Student: The target is the putative host cell surface-exposed lipoprotein Ltp-like HTH region domain-containing protein from Actinomycetota.

Target sequence: MKPSPSPTVKTTSVKPSVKPSPSPTVKPSVKPSVKPSPKIIVKKETLSQKNAVKAAENYIRIMPFSRDGLIKQLKYEGYSTADATYAVDKLKIDYNKQALKAAETYLDMMAFSRSGLIKQLKYEGYTTKQATYAVDKVGL

Starting nanobody: QVQLVESGGGLVQAGGSLRLSCAASGSISRYRMLGWYRQAPGKQRELVAAIASGGIINYADSVKGRFTLSRDNAKNTVYLQMNSLKPEDTAVYYCNVRRFSDYWGQGTQVTVSS

Backbone model:
Amino acid sequence: MKPSPSPTVKTTSVKPSVKPSPSPTVKPSVKPSVKPSPKIIVKKETLSQKNAVKAAENYIRIMPFSRDGLIKQLKYEGYSTADATYAVDKLKIDYNKQALKAAETYLDMMAFSRSGLIKQLKYEGYTTKQATYAVDKVGL
Amino acid sequence: QVQLVESGGGLVQAGGSLRLSCAASGSISRYRMLGWYRQAPGKQRELVAAIASGGIINYADSVKGRFTLSRDNAKNTVYLQMNSLKPEDTAVYYCNVRRFSDYWGQGTQVTVSS
């Protein structure tokens, strides 16, 4: 945590954008935008959310994680469930690839049967589909 | 980050038994793998026994049937029960836990006399 948090948080001085999206070519009552409103509010990430994203990025550089495992790791460090979940889901991680890296790591350390490695990966929080994909790719 | 303290080594006659303990300074349930390695003089460090977090245990062929690895998550301790010891089991035994990197104890000497 940096020792000088920005005390100037005037982020609340903005109202939901008043930039309407007037479509002058249609009656006001219709329109598919829509993305309506991209929530428009482009929601501003809080500092805690930005820190959670950086932490999640660092963790997956160091070792593979399942979705639930990475959320649990961030919560262990003190991030709220909401901030940990936000960060992990924002990263759009490919969990088949993570499961494959995990399978490779386990096989580098000890022997596993196919069913044993699937069981170990599921214990780590990978889904059955992700675990099966990984174990197939390593040739078990 | 975690400190590991081994105990239980020593001198024992062939056929005897020893129980090694490895006390961790933090929760061992967080590690993907816990285990014991050994290194005899002039040889490479080799795996003796390891347990993956989900409970699968492997033993080196040379120790199967004689050694039993176990853990106690409540006490944050990993054990190696070594029975029917042979002179070729003589080595420094190292506790290892693995999550982001490997963490090692300083080792405990086991010497098995004929």

Tutor: Every structure and binding effect here is a computed prediction, not an experimental measurement.

Student: Numbering sequentially along each chain, what happens when the binder changes methionine 33 to phenylalanine, arginine 99 to glycine and phenylalanine 100 to methionine?

Tutor: The predicted effect is positive, making this mutant the incumbent. In CDR1, Phe33 keeps methionine's contacts with the target's Met109 and Met110 and adds Thr105 and Tyr106, plausibly because a broad ring covers more nonpolar surface. In CDR3, Gly99 gives up arginine's hydrogen bond to the target's Gln73, while Met100 reaches that glutamine and retains Tyr59, Ile62, Met63 and Phe65. The binder's Ala52 also trades Phe112 and Gln120 for Tyr106. No single edit can take the credit.

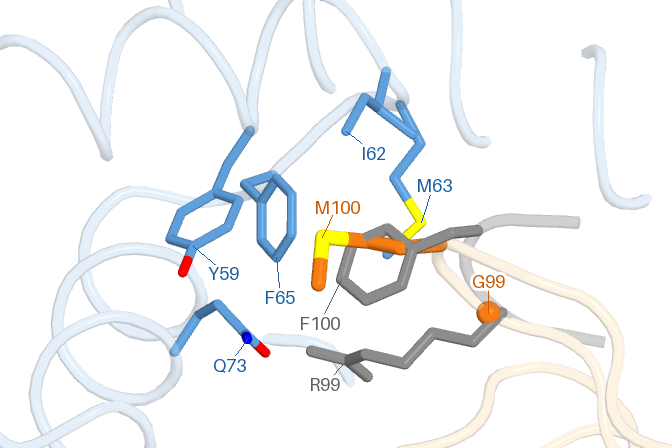
Phenylalanine 100 to methionine and arginine 99 to glycine near Tyr59, Ile62, Met63, Phe65 and Gln73, with old side chains gray, new ones orange and target residues blue. Throughout, dashed lines are the polar contacts of just the one model drawn; a bond that most other predictions lack is treated as absent in the text.

Student: What about glycine 99 to tyrosine?

Tutor: Its predicted effect is negative, so glycine stays. Where Gly99 only grazes the target's Met63, tyrosine lies against it and hydrogen-bonds to Gln73. However, the binder's Met100 loses the target's Phe65. The added bulk may unsettle a more valuable neighbor.

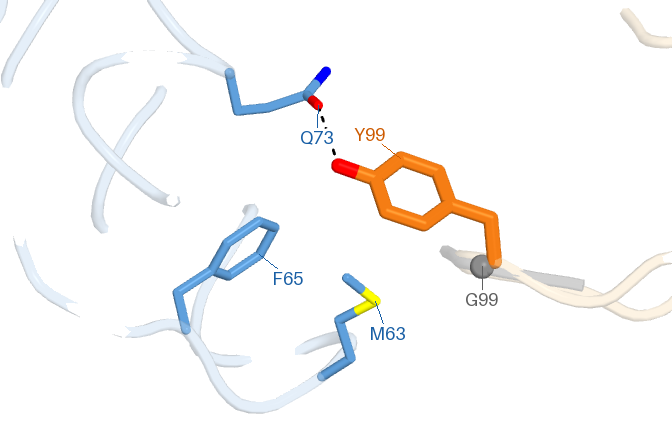
Glycine 99 to tyrosine, with the target's Met63, Phe65 and Gln73.

Student: And arginine 32 to tyrosine, phenylalanine 33 to tryptophan and serine 53 to glycine?

Tutor: The predicted effect is strongly negative, and no reliable bound structure emerges. In the incumbent, Arg32 touches the target's Met63, Tyr106 and Glu124 and hydrogen-bonds to the Pro64 backbone, while Ser53 in CDR2 hydrogen-bonds to Gln120 and Glu124. The mutant removes a positive charge and a hydroxyl beside that glutamate, and tryptophan may crowd position 33. Any of these could be responsible.

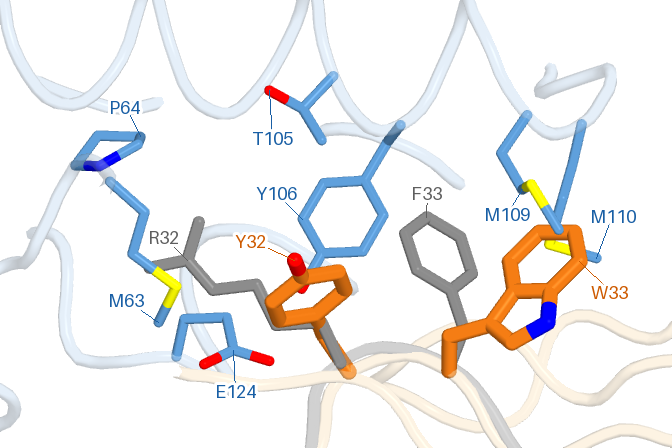
Arginine 32 to tyrosine and phenylalanine 33 to tryptophan, overlaid on the incumbent's pose near the target's Pro64, Tyr106, Met110 and Glu124.

Student: How do arginine 30 to lysine, arginine 32 to aspartate and glycine 99 to threonine fare?

Tutor: They have a large negative predicted effect, with the binder's placement left uncertain. The incumbent's Arg30, in CDR1, rests on the target's Tyr76, and lysine lacks its flat guanidinium group. Aspartate at 32 would bring negative charge near the target's Glu124. Repulsion is a reasonable suspect, though the other edits could contribute.

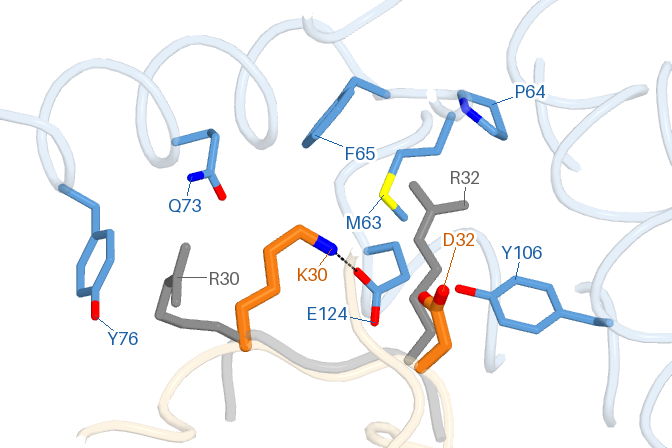
Arginine 32 to aspartate and arginine 30 to lysine, with target residues including Met63, Tyr76, Tyr106 and Glu124.

Student: What comes of serine 53 to glutamate with isoleucine 56 to arginine?

Tutor: The pair's predicted effect is sharply negative, without a trustworthy pose. Glutamate would replace a small hydrogen-bonding partner of the target's Glu124 with a like charge. Arginine would put a long, charged side chain where Ile56 meets the target's Phe112. Either may fit poorly.

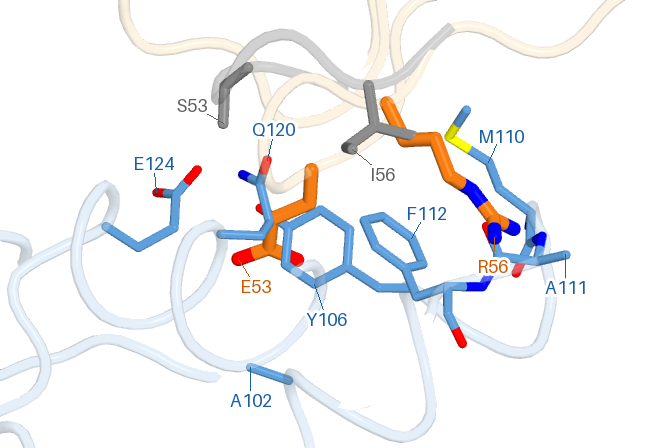
Serine 53 to glutamate and isoleucine 56 to arginine, superimposed on the incumbent's pose near the target's Phe112, Gln120 and Glu124.

Student: Suppose we change methionine 100 to leucine and aspartate 102 to glutamate.

Tutor: That gives a positive predicted effect, and both edits enter the incumbent. Leu100 meets the same target residues as methionine: Tyr59, Ile62, Met63, Phe65 and Gln73. Position 102, also in CDR3, makes no lasting contact before or after, and the binder's Ala52 gains the target's Met110. Less flexible leucine may suit the largely hydrophobic patch, but the contacts do not establish which edit helps.

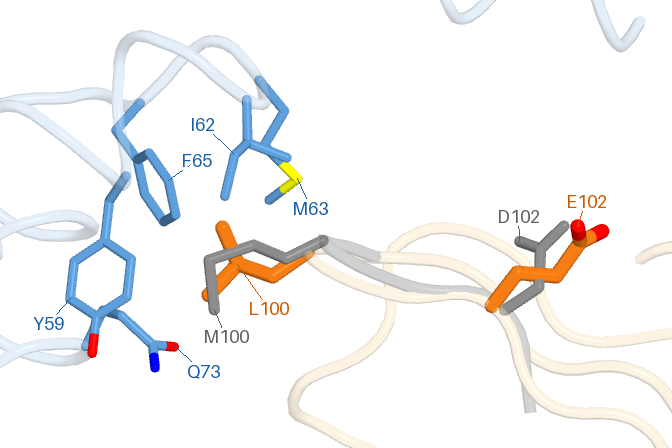
Methionine 100 to leucine and aspartate 102 to glutamate, with the target's Tyr59, Ile62, Met63, Phe65 and Gln73.

Student: What about alanine 50 to valine, isoleucine 57 to aspartate and asparagine 58 to leucine?

Tutor: For these CDR2 edits the predicted effect is heavily negative, and the complex cannot be modelled with confidence. The incumbent's Ala50 and Ile57 only brush the target's Met110, whereas Asn58 packs against it and hydrogen-bonds to the Ala111 backbone. Leucine's side chain cannot make that bond, although added bulk at 50 or charge at 57 could also matter.

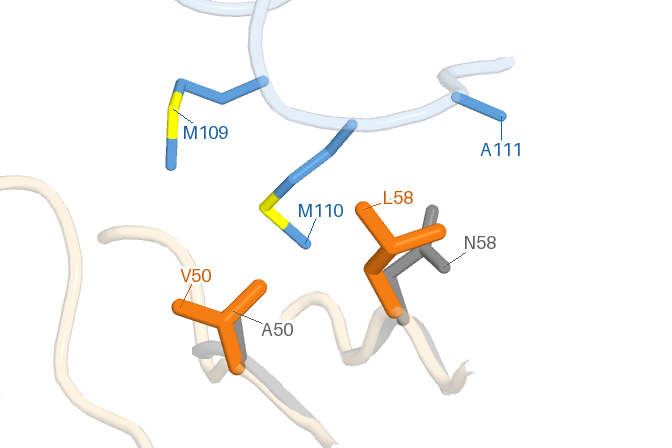
Asparagine 58 to leucine and alanine 50 to valine, placed on the incumbent's pose beside the target's Met109, Met110 and Ala111.

Student: And arginine 30 to leucine alone?

Tutor: The predicted effect is negative by a wide margin. Leu30 contacts the target's Phe65 and Gln73, leaving Tyr76 to the binder's Ser27. Meanwhile, the binder's Phe33 loses Thr105, and Ala52 loses Tyr106 and Met110. Arginine can lay its charged plane against an aromatic ring, and that contact may help position the whole binder.

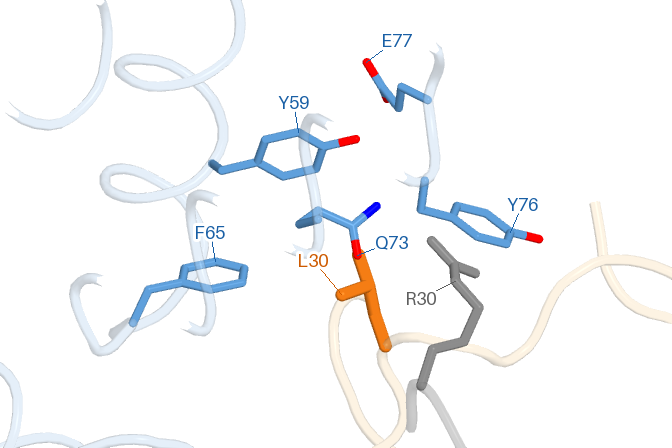
Arginine 30 to leucine, with the target's Tyr59, Phe65, Gln73, Tyr76 and Glu77.

Student: What does arginine 30 to glycine do?

Tutor: It has a negative predicted effect, though a smaller one than leucine. The contact with the target's Tyr76 disappears and nothing steady replaces it. Together these mutants suggest that arginine is useful here, and that a side chain settling elsewhere can cost more than having none.

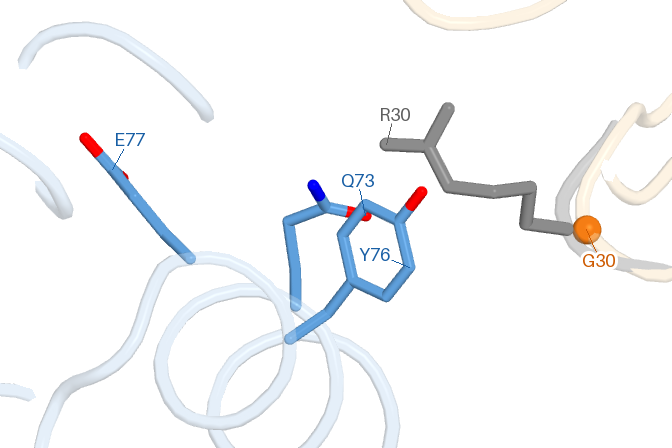
Arginine 30 to glycine, with the target's Gln73, Tyr76 and Glu77.

Student: How about alanine 52 to methionine with serine 53 to arginine?

Tutor: A strongly negative effect is predicted. Met52 adds the target's Phe112 and Gln120, and Arg53 forms a salt bridge with Glu124 in place of serine's hydrogen bonds. But the binder shifts: its Arg32 and Phe33 both lose the target's Tyr106, and Phe33 also loses Thr105. The larger side chains seem to gain their contacts at CDR1's expense.

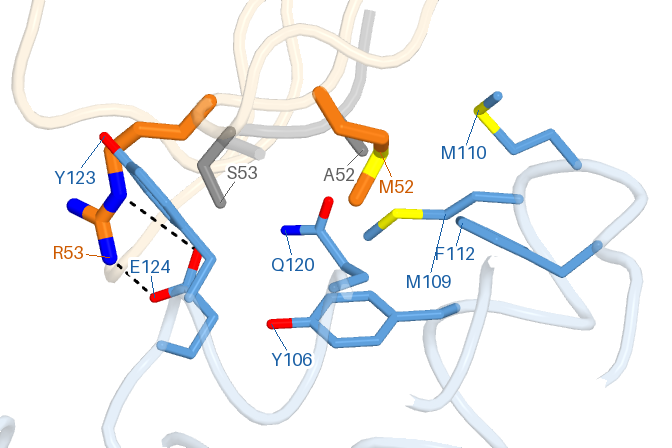
Alanine 52 to methionine and serine 53 to arginine, near the target's Tyr106, Phe112, Gln120 and Glu124.

Student: What happens with arginine 30 to glycine, isoleucine 57 to leucine and leucine 100 to tyrosine?

Tutor: Their predicted effect is very negative. Gly30 loses the target's Tyr76, Leu57 skims Met110 just as isoleucine does, and Tyr100 drops Phe65 and Gln73. The binder's Phe33 loses Thr105, and Ala52 loses Tyr106 and Met110. Since glycine alone does less harm, the other edits probably add to it, with bulky, hydroxyl-bearing tyrosine the likelier cause.

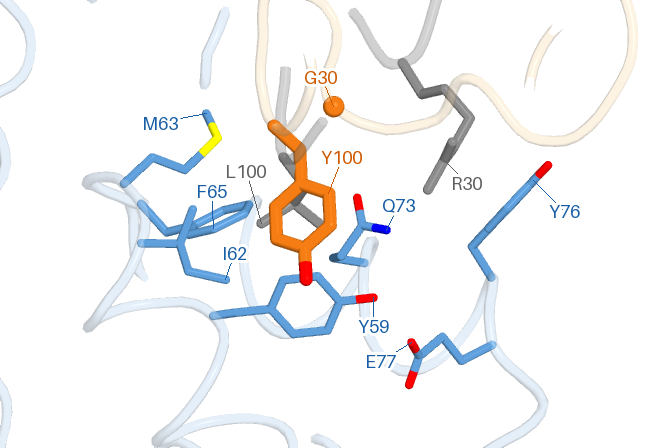
Leucine 100 to tyrosine and arginine 30 to glycine, near the target's Tyr59, Phe65, Gln73 and Tyr76.

Student: And alanine 52 to methionine by itself?

Tutor: Even alone, its predicted effect is strongly negative. Met52 keeps alanine's contacts with the target's Tyr106 and Met110 and extends to Phe112 and Gln120, but the binder's Phe33 comes away from Thr105, Tyr106 and Met110. Positions 33 and 52 appear to share limited space, so a small residue at 52 probably lets the ring settle.

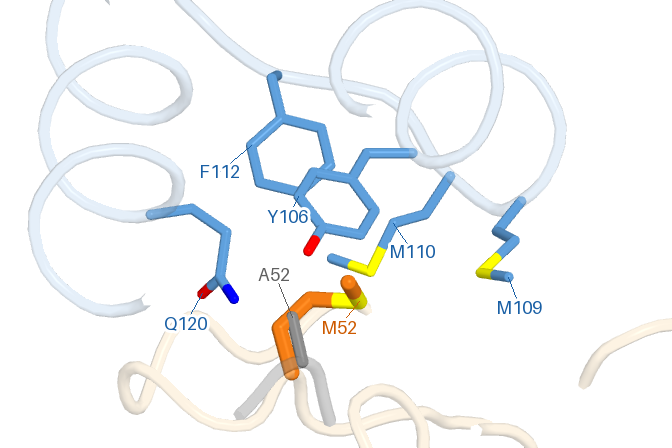
Alanine 52 to methionine, with the target's Tyr106, Met109, Met110, Phe112 and Gln120.

Student: What about arginine 30 to phenylalanine and glycine 54 to leucine?

Tutor: The predicted effect is large and negative. In CDR2, Leu54 keeps the backbone hydrogen bond to the target's Gln120 and adds packing with Lys119, Gln120 and Tyr123. Phe30, though, moves from Tyr76 to Met63 and Glu124, which the binder's Arg32 loses. The binder's Ser29 picks up Gln73 and Tyr76, and Phe33 loses Thr105. This suggests a rearranged CDR1, so leucine's own effect remains unclear.

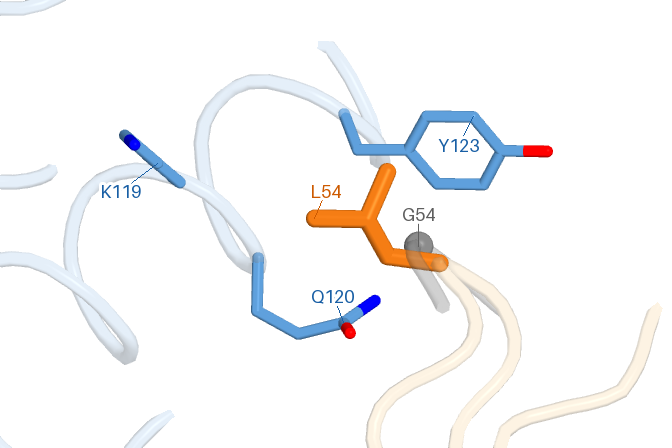
Glycine 54 to leucine, with the target's Lys119, Gln120 and Tyr123.

Student: How does arginine 30 to lysine do alongside leucine 100 to lysine?

Tutor: This mutant has a strongly negative predicted effect and no dependable pose. Lys100 would carry a charge into the greasy patch around the target's Ile62, Met63 and Phe65, where shedding its water should be costly. Lys30 may also replace arginine poorly against the target's Tyr76, but it is not tested alone.

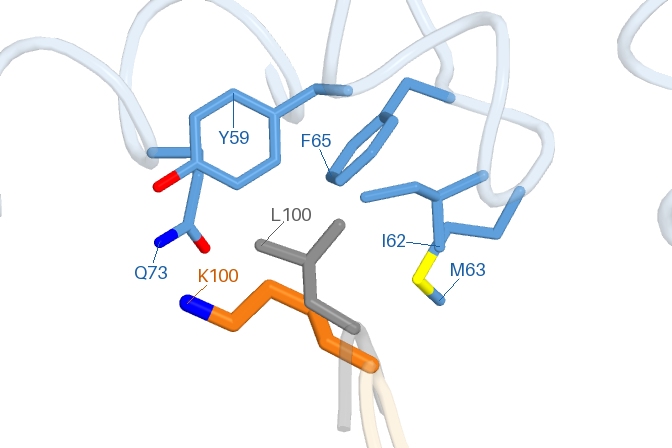
Leucine 100 to lysine, with the target's Tyr59, Ile62, Met63, Phe65 and Gln73.

Student: And isoleucine 56 to threonine?

Tutor: Here the predicted effect is positive, and the mutant becomes the incumbent. Thr56 keeps the target's Phe112 and adds Met110, while the binder's Asn58 gains a hydrogen bond to the Met109 backbone. Threonine is branched like isoleucine but smaller, which may let CDR2 nestle closer to this target loop.

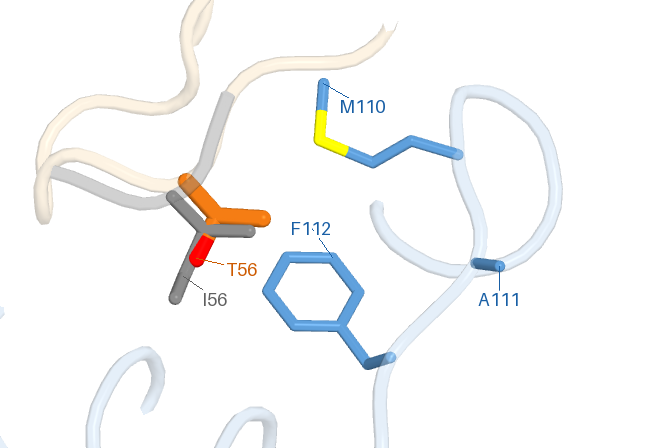
Isoleucine 56 to threonine, with the target's Met110, Ala111 and Phe112.

Student: Which design is best overall?

Tutor: This incumbent, carrying Phe33, Thr56, Gly99, Leu100 and Glu102. Its predicted binding is far better than the starting nanobody's, and its interface is modelled confidently.

Final sequence: QVQLVESGGGLVQAGGSLRLSCAASGSISRYRFLGWYRQAPGKQRELVAAIASGGTINYADSVKGRFTLSRDNAKNTVYLQMNSLKPEDTAVYYCNVRGLSEYWGQGTQVTVSS

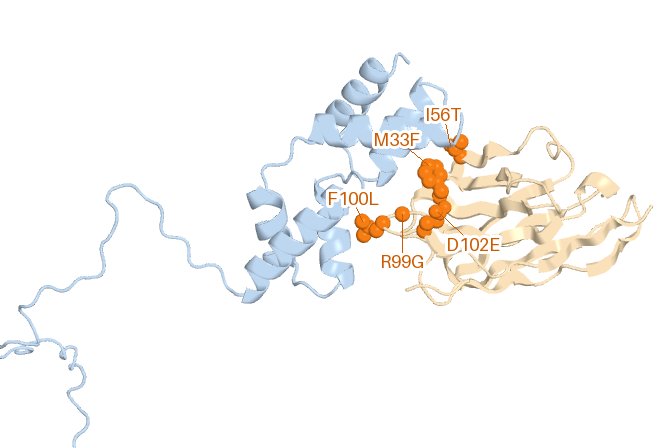
The whole final complex, with the target pale blue, the binder pale orange and side chains that differ from the start as orange spheres.

Student: So what does this target want from a binder?

Tutor: The predictions favor hydrophobic side chains on two patches: phenylalanine at binder position 33 against the target's Thr105, Tyr106, Met109 and Met110, and leucine at 100 against Tyr59, Ile62, Met63 and Phe65. Around them, they favor Arg30 on the target's Tyr76, Arg32 salt-bridged to Glu124, Ser53 hydrogen-bonded to Gln120 and Glu124, and Asn58 bonded to the Met109 backbone. Small residues suit binder positions 52, 56 and 99.

They disfavor replacing Arg30 and adding bulk at 52 or 99. Less certainly, since those edits come in groups, they disfavor acidic residues facing the target's Glu124 and lysine or tyrosine at 100. New contacts tend not to pay when they displace the binder's residues at 33 or 100.